Researcher: How does a protein grip a surface where water-loving acidic side chains lie beside exposed nonpolar ones? That is the problem at this site on the 3-phenylpropionate/trans-cinnamate dioxygenase ferredoxin subunit from Bacillales.

Target: MQHTEGSNPVSDNAYIYVCSSSELEEDDLFECEIGTETVVVGRGEGNVYAVQGICSHAYAELADGELDGTCLTCPLHFACFDIRDGSVLEGPADTPLQVYKAIEADGSIWVSRERG

Starting minibinder, 92 residues: SKLFDGMNIDPAFYKRIENFYKRMIAKAKAKRKRYKAEAKRVKALIKAAGGKDPKLLEEYGVLLRVIAEAEYKIRNFREMLRQLREWKRAQQ

Backbone model:
Amino acid sequence: MQHTEGSNPVSDNAYIYVCSSSELEEDDLFECEIGTETVVVGRGEGNVYAVQGICSHAYAELADGELDGTCLTCPLHFACFDIRDGSVLEGPADTPLQVYKAIEADGSIWVSRERG
Amino acid sequence: SKLFDGMNIDPAFYKRIENFYKRMIAKAKAKRKRYKAEAKRVKALIKAAGGKDPKLLEEYGVLLRVIAEAEYKIRNFREMLRQLREWKRAQQ
Repeated sequence: MQHTEGSNPVSDNAYIYVCSSSELEEDDLFECEIGTETVVVGRGEGNVYAVQGICSHAYAELADGELDGTCLTCPLHFACFDIRDGSVLEGPADTPLQVYKAIEADGSIWVSRERG
Repeated sequence: SKLFDGMNIDPAFYKRIENFYKRMIAKAKAKRKRYKAEAKRVKALIKAAGGKDPKLLEEYGVLLRVIAEAEYKIRNFREMLRQLREWKRAQQ
């Protein structure tokens, strides 16, 4: 189950640089933009994930929320999402988050320009 | 406050929201403290290495960005907590 891409993400231009690995500790959330879309990147249970950065229930930036394990909680109305696949874990949200591919390689974190 | 307008917030849910904001402030303060200590150590290392080591300078920049984000979170959640309490007073 190794997701080694070598130097592929940089060479492919399919990915956008987000931050260094050292900037994203366990449970950290980092906001970035892909085109006009806000994306949040988080480290949950040792792995890096990327999902839609605006809560599907109401406008709130999920980077201002809390990640605990893989449970991402919106800071406004406390909808909870699984950061791994965007699924709703607890309302009031009822729409999953869009998922993006995230890669951690060579001390850097990258997110796909394309939705996952 | 407009932040909570239209919400159906019973006393138990209010306490959950209040505790969430308090917890987020405490987490951000703890992180700021850790990173300020590390930034102080790295700054001393930069000085000892003559001030021009590019890896140390980059490391220091990362630490400062993390501190700034923590300070932003403290202010943001304090404001959210203030608005929550203002909303609650308006309900009474």

Modeller: Every structure and binding change discussed here is a computational prediction, not an observation.

Researcher: The binder's Phe20, in helix 1, rests against target Glu66, Pro75 and Phe78. What does Phe20Val do?

Modeller: Predicted affinity is lower than for the start, and no reliable binding pose emerges. Valine probably cannot fill the ring's space.

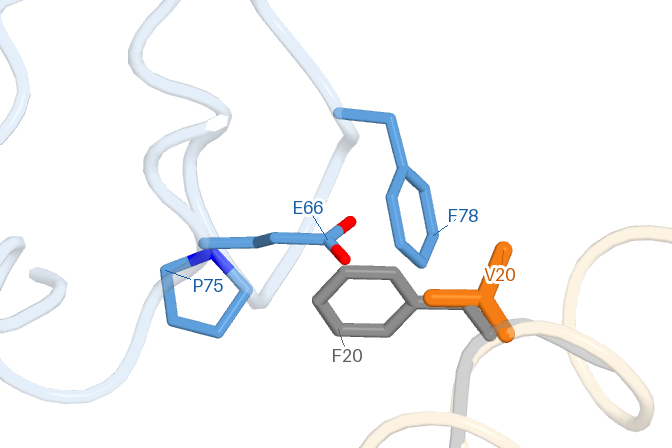
Phe20Val overlaid on the earlier pose, with the old side chain gray, the new one orange, and target Glu66, Pro75 and Phe78 blue. In every panel, a dashed line is a polar contact in that particular model; the text goes by what most predictions agree on, which may be fewer bonds.

Researcher: And Phe20Ile, at the same spot?

Modeller: The modelled interaction gets weaker, with the pose again uncertain. A branched hydrocarbon seems a poor replacement for a flat ring.

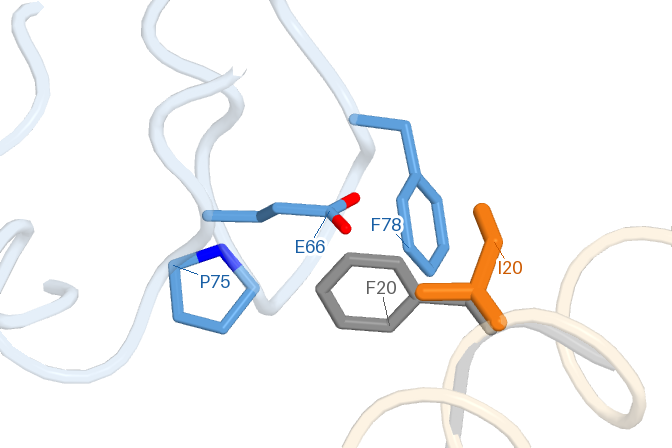
Phe20Ile overlaid on the earlier pose, with target Glu66, Pro75 and Phe78.

Researcher: What about Phe20Asn?

Modeller: Predicted affinity decreases, and the binder cannot be placed reliably. A small polar amide likely sacrifices the nonpolar packing, so Phe20 stays.

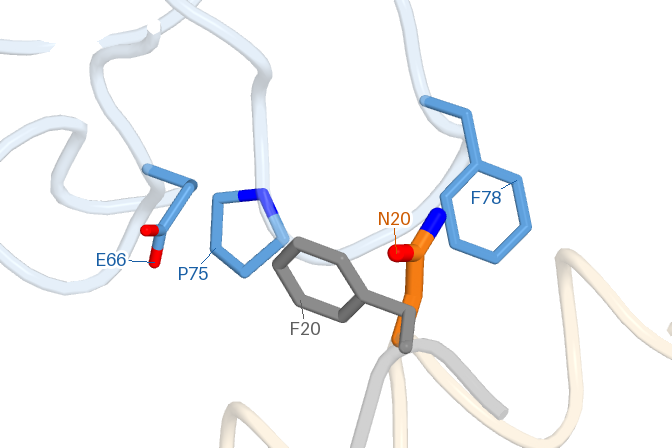
Phe20Asn with target Glu66, Pro75 and Phe78.

Researcher: Binder Tyr35, in helix 1, leans on target Glu25 and hydrogen-bonds to it. How does Tyr35Phe fare?

Modeller: Predicted affinity is about the same. The ring still touches Glu25, suggesting the lost hydrogen bond adds little. Tyrosine is retained.

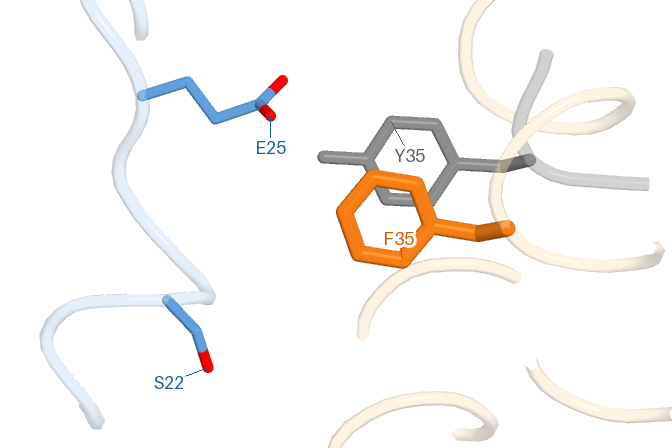
Tyr35Phe with target Ser22 and Glu25.

Researcher: Leu45Ala trims a helix 1 residue that has no lasting contact with the target. What follows?

Modeller: The modelled interaction is essentially unchanged, probably because alanine also lies outside the interface. The substitution is not kept.

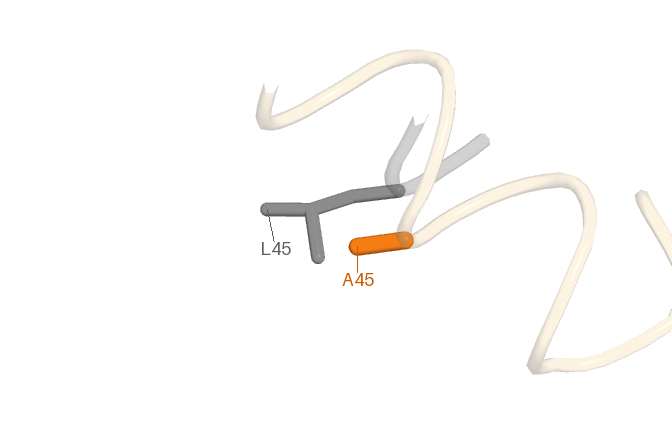
Leu45Ala, with no target residue near enough to show.

Researcher: Binder Lys31, in helix 1, forms a salt bridge with target Asp28. What about Lys31Ser?

Modeller: Predicted affinity holds roughly level. That bridge disappears and the binder shifts, separating its Lys27 from target Glu66 and its Tyr35 from target Glu25. Binder Met7 now reaches target Phe78, which may compensate. The start remains the best design so far.

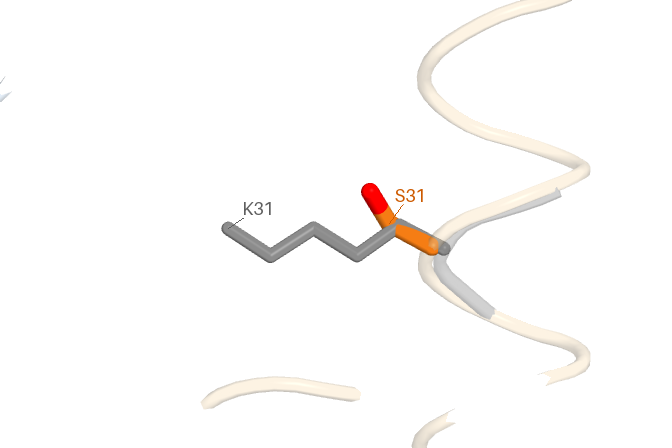
Lys31Ser, with the old binder overlaid on the new pose and no target residue near enough to show.

Researcher: Suppose Phe20Tyr, beside target Glu66, Pro75 and Phe78, comes with Tyr35Arg, beside target Glu25?

Modeller: Predicted affinity is lower, without a dependable pose. The added hydroxyl might crowd position 20, but either substitution could be responsible.

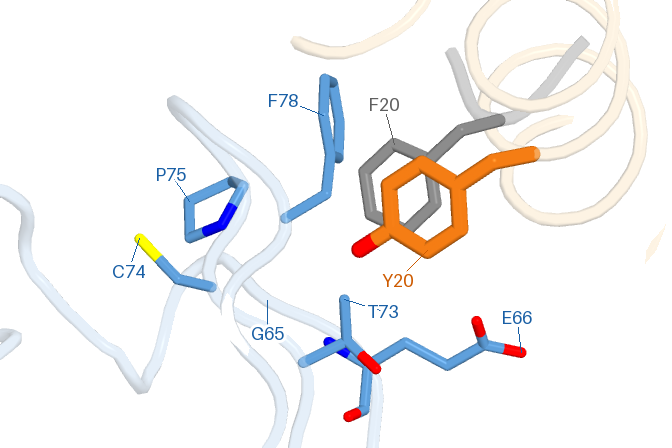
Phe20Tyr with target residues including Gly65, Glu66, Pro75 and Phe78.

Researcher: Another variant pairs Lys22Gln, at a helix 1 position lacking steady target contact, with Lys31Arg, at the bridge to target Asp28.

Modeller: The modelled interaction gets weaker and the placement becomes uncertain. Arginine preserves the charge, so the contacts offer no clear explanation.

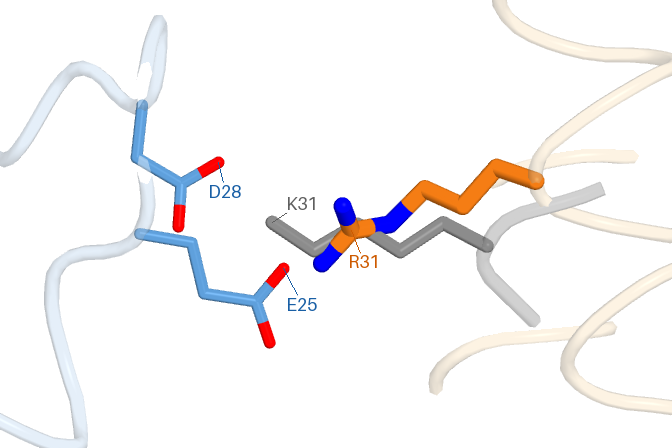
Lys31Arg with target Glu25 and Asp28.

Researcher: Binder Lys27, in helix 1, pairs with target Glu66. What happens with Lys27Tyr?

Modeller: Predicted affinity decreases, and no trustworthy pose results. A bulky neutral ring probably suits these acidic surroundings less than a flexible cation does.

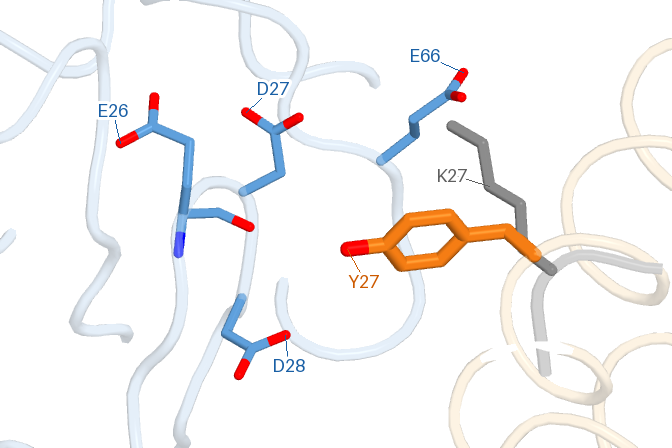
Lys27Tyr overlaid on the earlier pose, with target Glu26, Asp27, Asp28 and Glu66.

Researcher: Binder Met7, in a loop, touches target His77. What if Met7Val accompanies Tyr35Phe, next to target Glu25?

Modeller: Predicted affinity is lower and the pose is unresolved. Since Tyr35Phe alone is neutral, suspicion falls on the shorter valine or the combination. The start is still the best design so far.

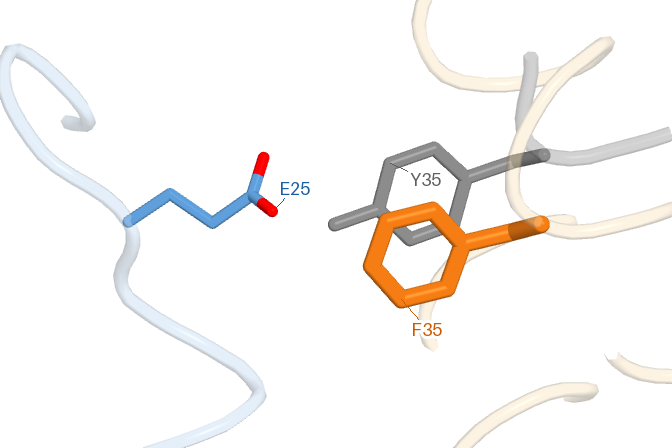
Tyr35Phe with target Glu25.

Researcher: In helix 2, binder Asn76 only grazes target Asp64. What does Asn76Arg do?

Modeller: Predicted affinity increases, making this the best design so far. Arginine lies against target Asp64 and forms salt bridges with it and Glu61, so reach and positive charge probably both help. Binder Glu69 also meets target Phe30, and binder Lys73 hydrogen-bonds to the target's Ala63 backbone, while binder Val62 leaves target Glu23.

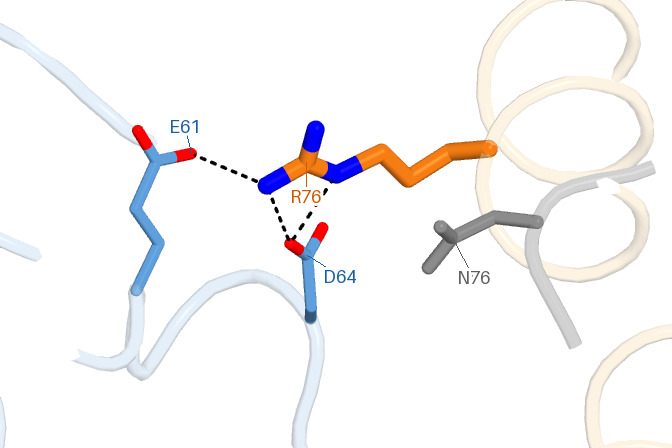
Asn76Arg with target Glu61 and Asp64.

Researcher: With Arg76 in place, what about Glu69Met, at that helix 2 contact with target Phe30?

Modeller: The modelled interaction gets stronger, and the substitution is carried forward. Methionine touches the same ring and is likely a better nonpolar partner. It also removes a negative charge that sits near target Asp64 in the starting design.

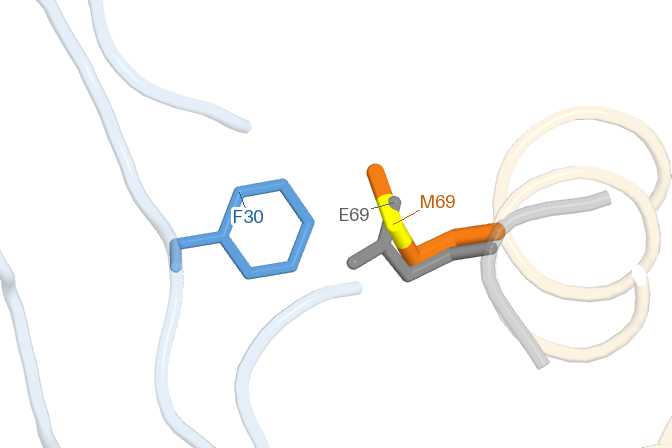
Glu69Met with target Phe30.

Researcher: The binder's loop residue Met7 now contacts target Leu76 and His77. How does Met7Phe compare?

Modeller: Predicted affinity hardly moves. Phenylalanine keeps both neighbours, though binder Met24 loses touch with target Glu66. The position seems to tolerate another large nonpolar group, but methionine stays.

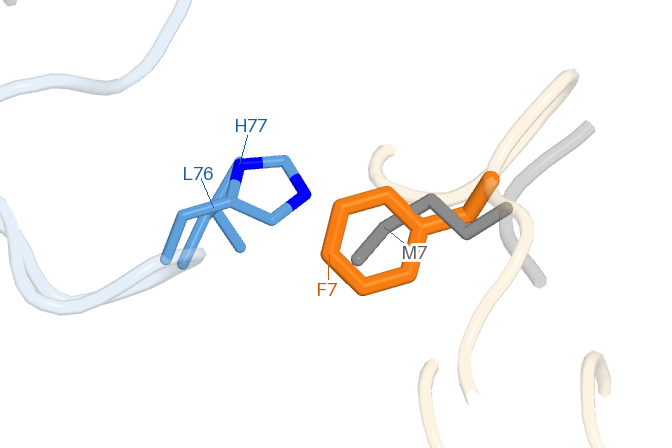
Met7Phe with target Leu76 and His77.

Researcher: In helix 2, binder Val66 sits against target Glu23, and binder Phe77 against target Asp64. What do Val66Lys and Phe77His do together?

Modeller: Predicted affinity is much higher, and both are kept. Lys66 lies along target Glu23 and Glu25, forms a salt bridge with the latter, and hydrogen-bonds to the target's Ser22 backbone. The new histidine stays against target Asp64 and bonds to its backbone. Binder Lys73 gains a bond to the target's Leu29 backbone, while binder Arg76 loses its packing against Asp64. Polar partners probably suit these acidic spots better, though neither substitution can be credited separately.

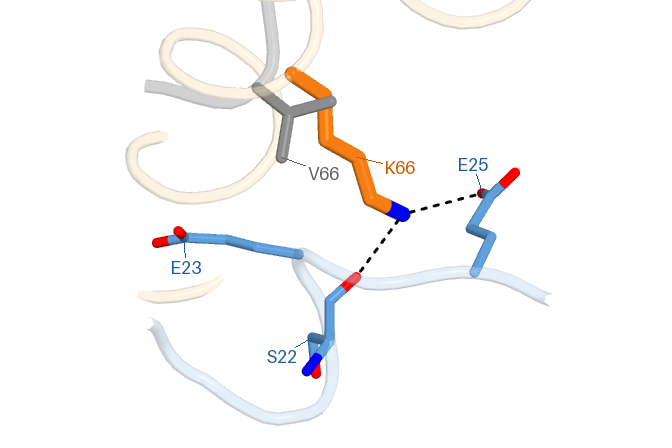
Val66Lys with target Ser22, Glu23 and Glu25.

Researcher: What if His77Tyr replaces that binder histidine at target Asp64?

Modeller: The modelled interaction gets weaker, so histidine stays. Tyrosine keeps the packing and backbone bond, leaving no obvious local cause. Binder Arg76 settles against Asp64 again, but binder Met24 and Lys73 lose target Glu66 and Leu29 respectively, perhaps because the larger ring disturbs the fit.

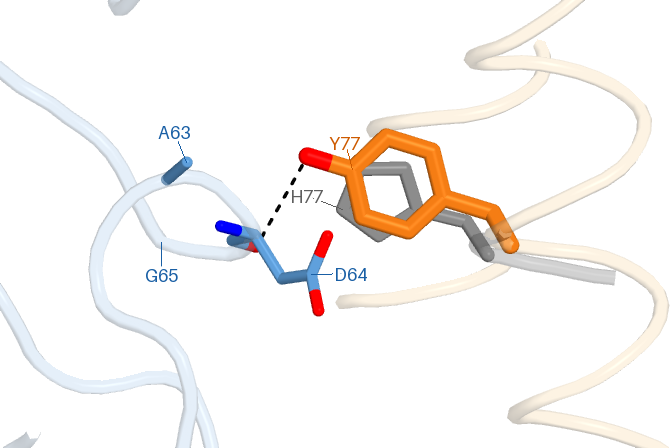
His77Tyr with target Ala63, Asp64 and Gly65.

Researcher: Binder Arg16, in helix 1, rests on target Phe78, and binder Met80, in helix 2, on target Asp64 and Pro75. What about Arg16Val with Met80Arg?

Modeller: Predicted affinity decreases sharply, and neither is kept. Valine still touches Phe78, while Arg80 forms salt bridges with target Glu61 and Asp64 but gives up methionine's packing. Binder Tyr21 and His77 lose their bonds to the target backbone at Pro75 and Asp64. Binder Met7 moves from target His77 to Leu76, which binder Ile17 also reaches, and binder Arg76 regains its Asp64 packing. The gains apparently cannot offset the losses, and either substitution may be at fault.

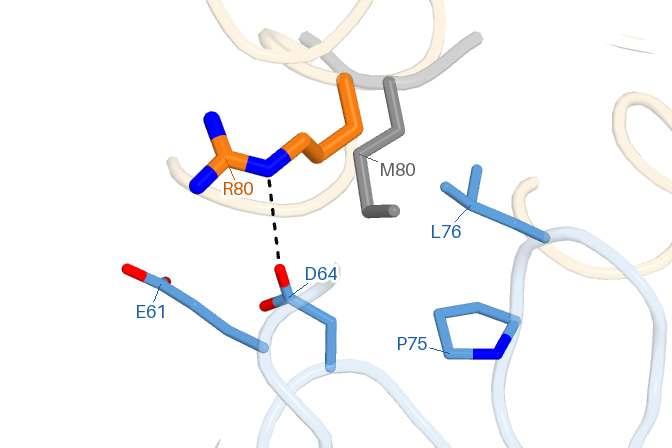
Met80Arg with target Glu61, Asp64, Pro75 and Leu76.

Researcher: Binder Arg65, in helix 2, lies against target Glu23 in a salt bridge. What does Arg65Glu do?

Modeller: The modelled interaction gets far weaker. Glutamate makes no lasting target contact, probably because like charges repel, and the binder shifts. Its Phe4 moves from target Leu76 to Phe78, and its Phe20 leaves target Pro75. Its Arg16 trades packing on target Phe78 for a bond to that residue's backbone and contact with target Glu90.

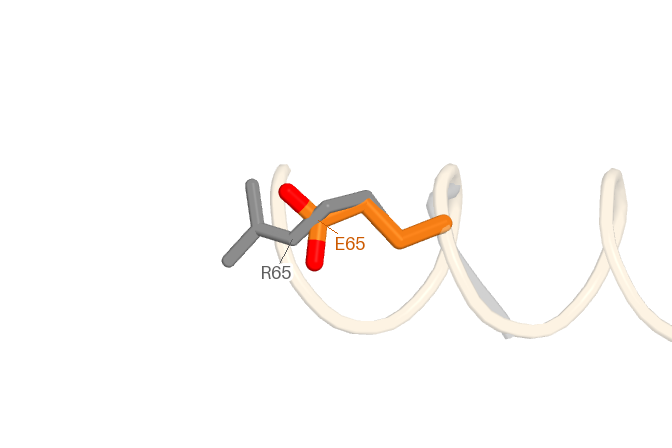
Arg65Glu, with the old binder overlaid on the new pose and no target residue near enough to show.

Researcher: Which variant is best overall?

Modeller: The one carrying Val66Lys, Glu69Met, Asn76Arg and Phe77His, whose predicted affinity is much higher than the start's.

Its sequence: SKLFDGMNIDPAFYKRIENFYKRMIAKAKAKRKRYKAEAKRVKALIKAAGGKDPKLLEEYGVLLRKIAMAEYKIRRHREMLRQLREWKRAQQ

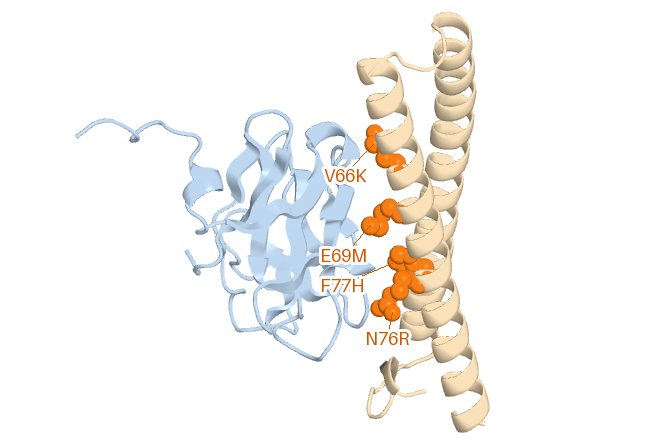
The final complex, with the target pale blue, the binder pale orange, and side chains that differ from the start as orange spheres.

Researcher: What does this target want from a binder?

Modeller: The predictions favor nonpolar packing flanked by long, positive side chains. Binder Phe13, Ile17 and Phe20 cover target Phe78, with Met7 on target His77, Met80 on target Pro75 and methionine at position 69, near target Phe30. Binder Arg23 and Lys27 pair with target Glu66, binder Arg65 and Lys66 with target Glu23 and Glu25, and binder Arg76 with target Glu61 and Asp64. Binder Tyr21, Lys73 and His77 add hydrogen bonds to the target's backbone.

On the binder, the predictions argue against smaller side chains at 20, tyrosine at 27 or 77, and especially an acid at 65. They favor added positive charge where it reaches a target carboxylate while preserving the nonpolar packing and backbone bonds around it.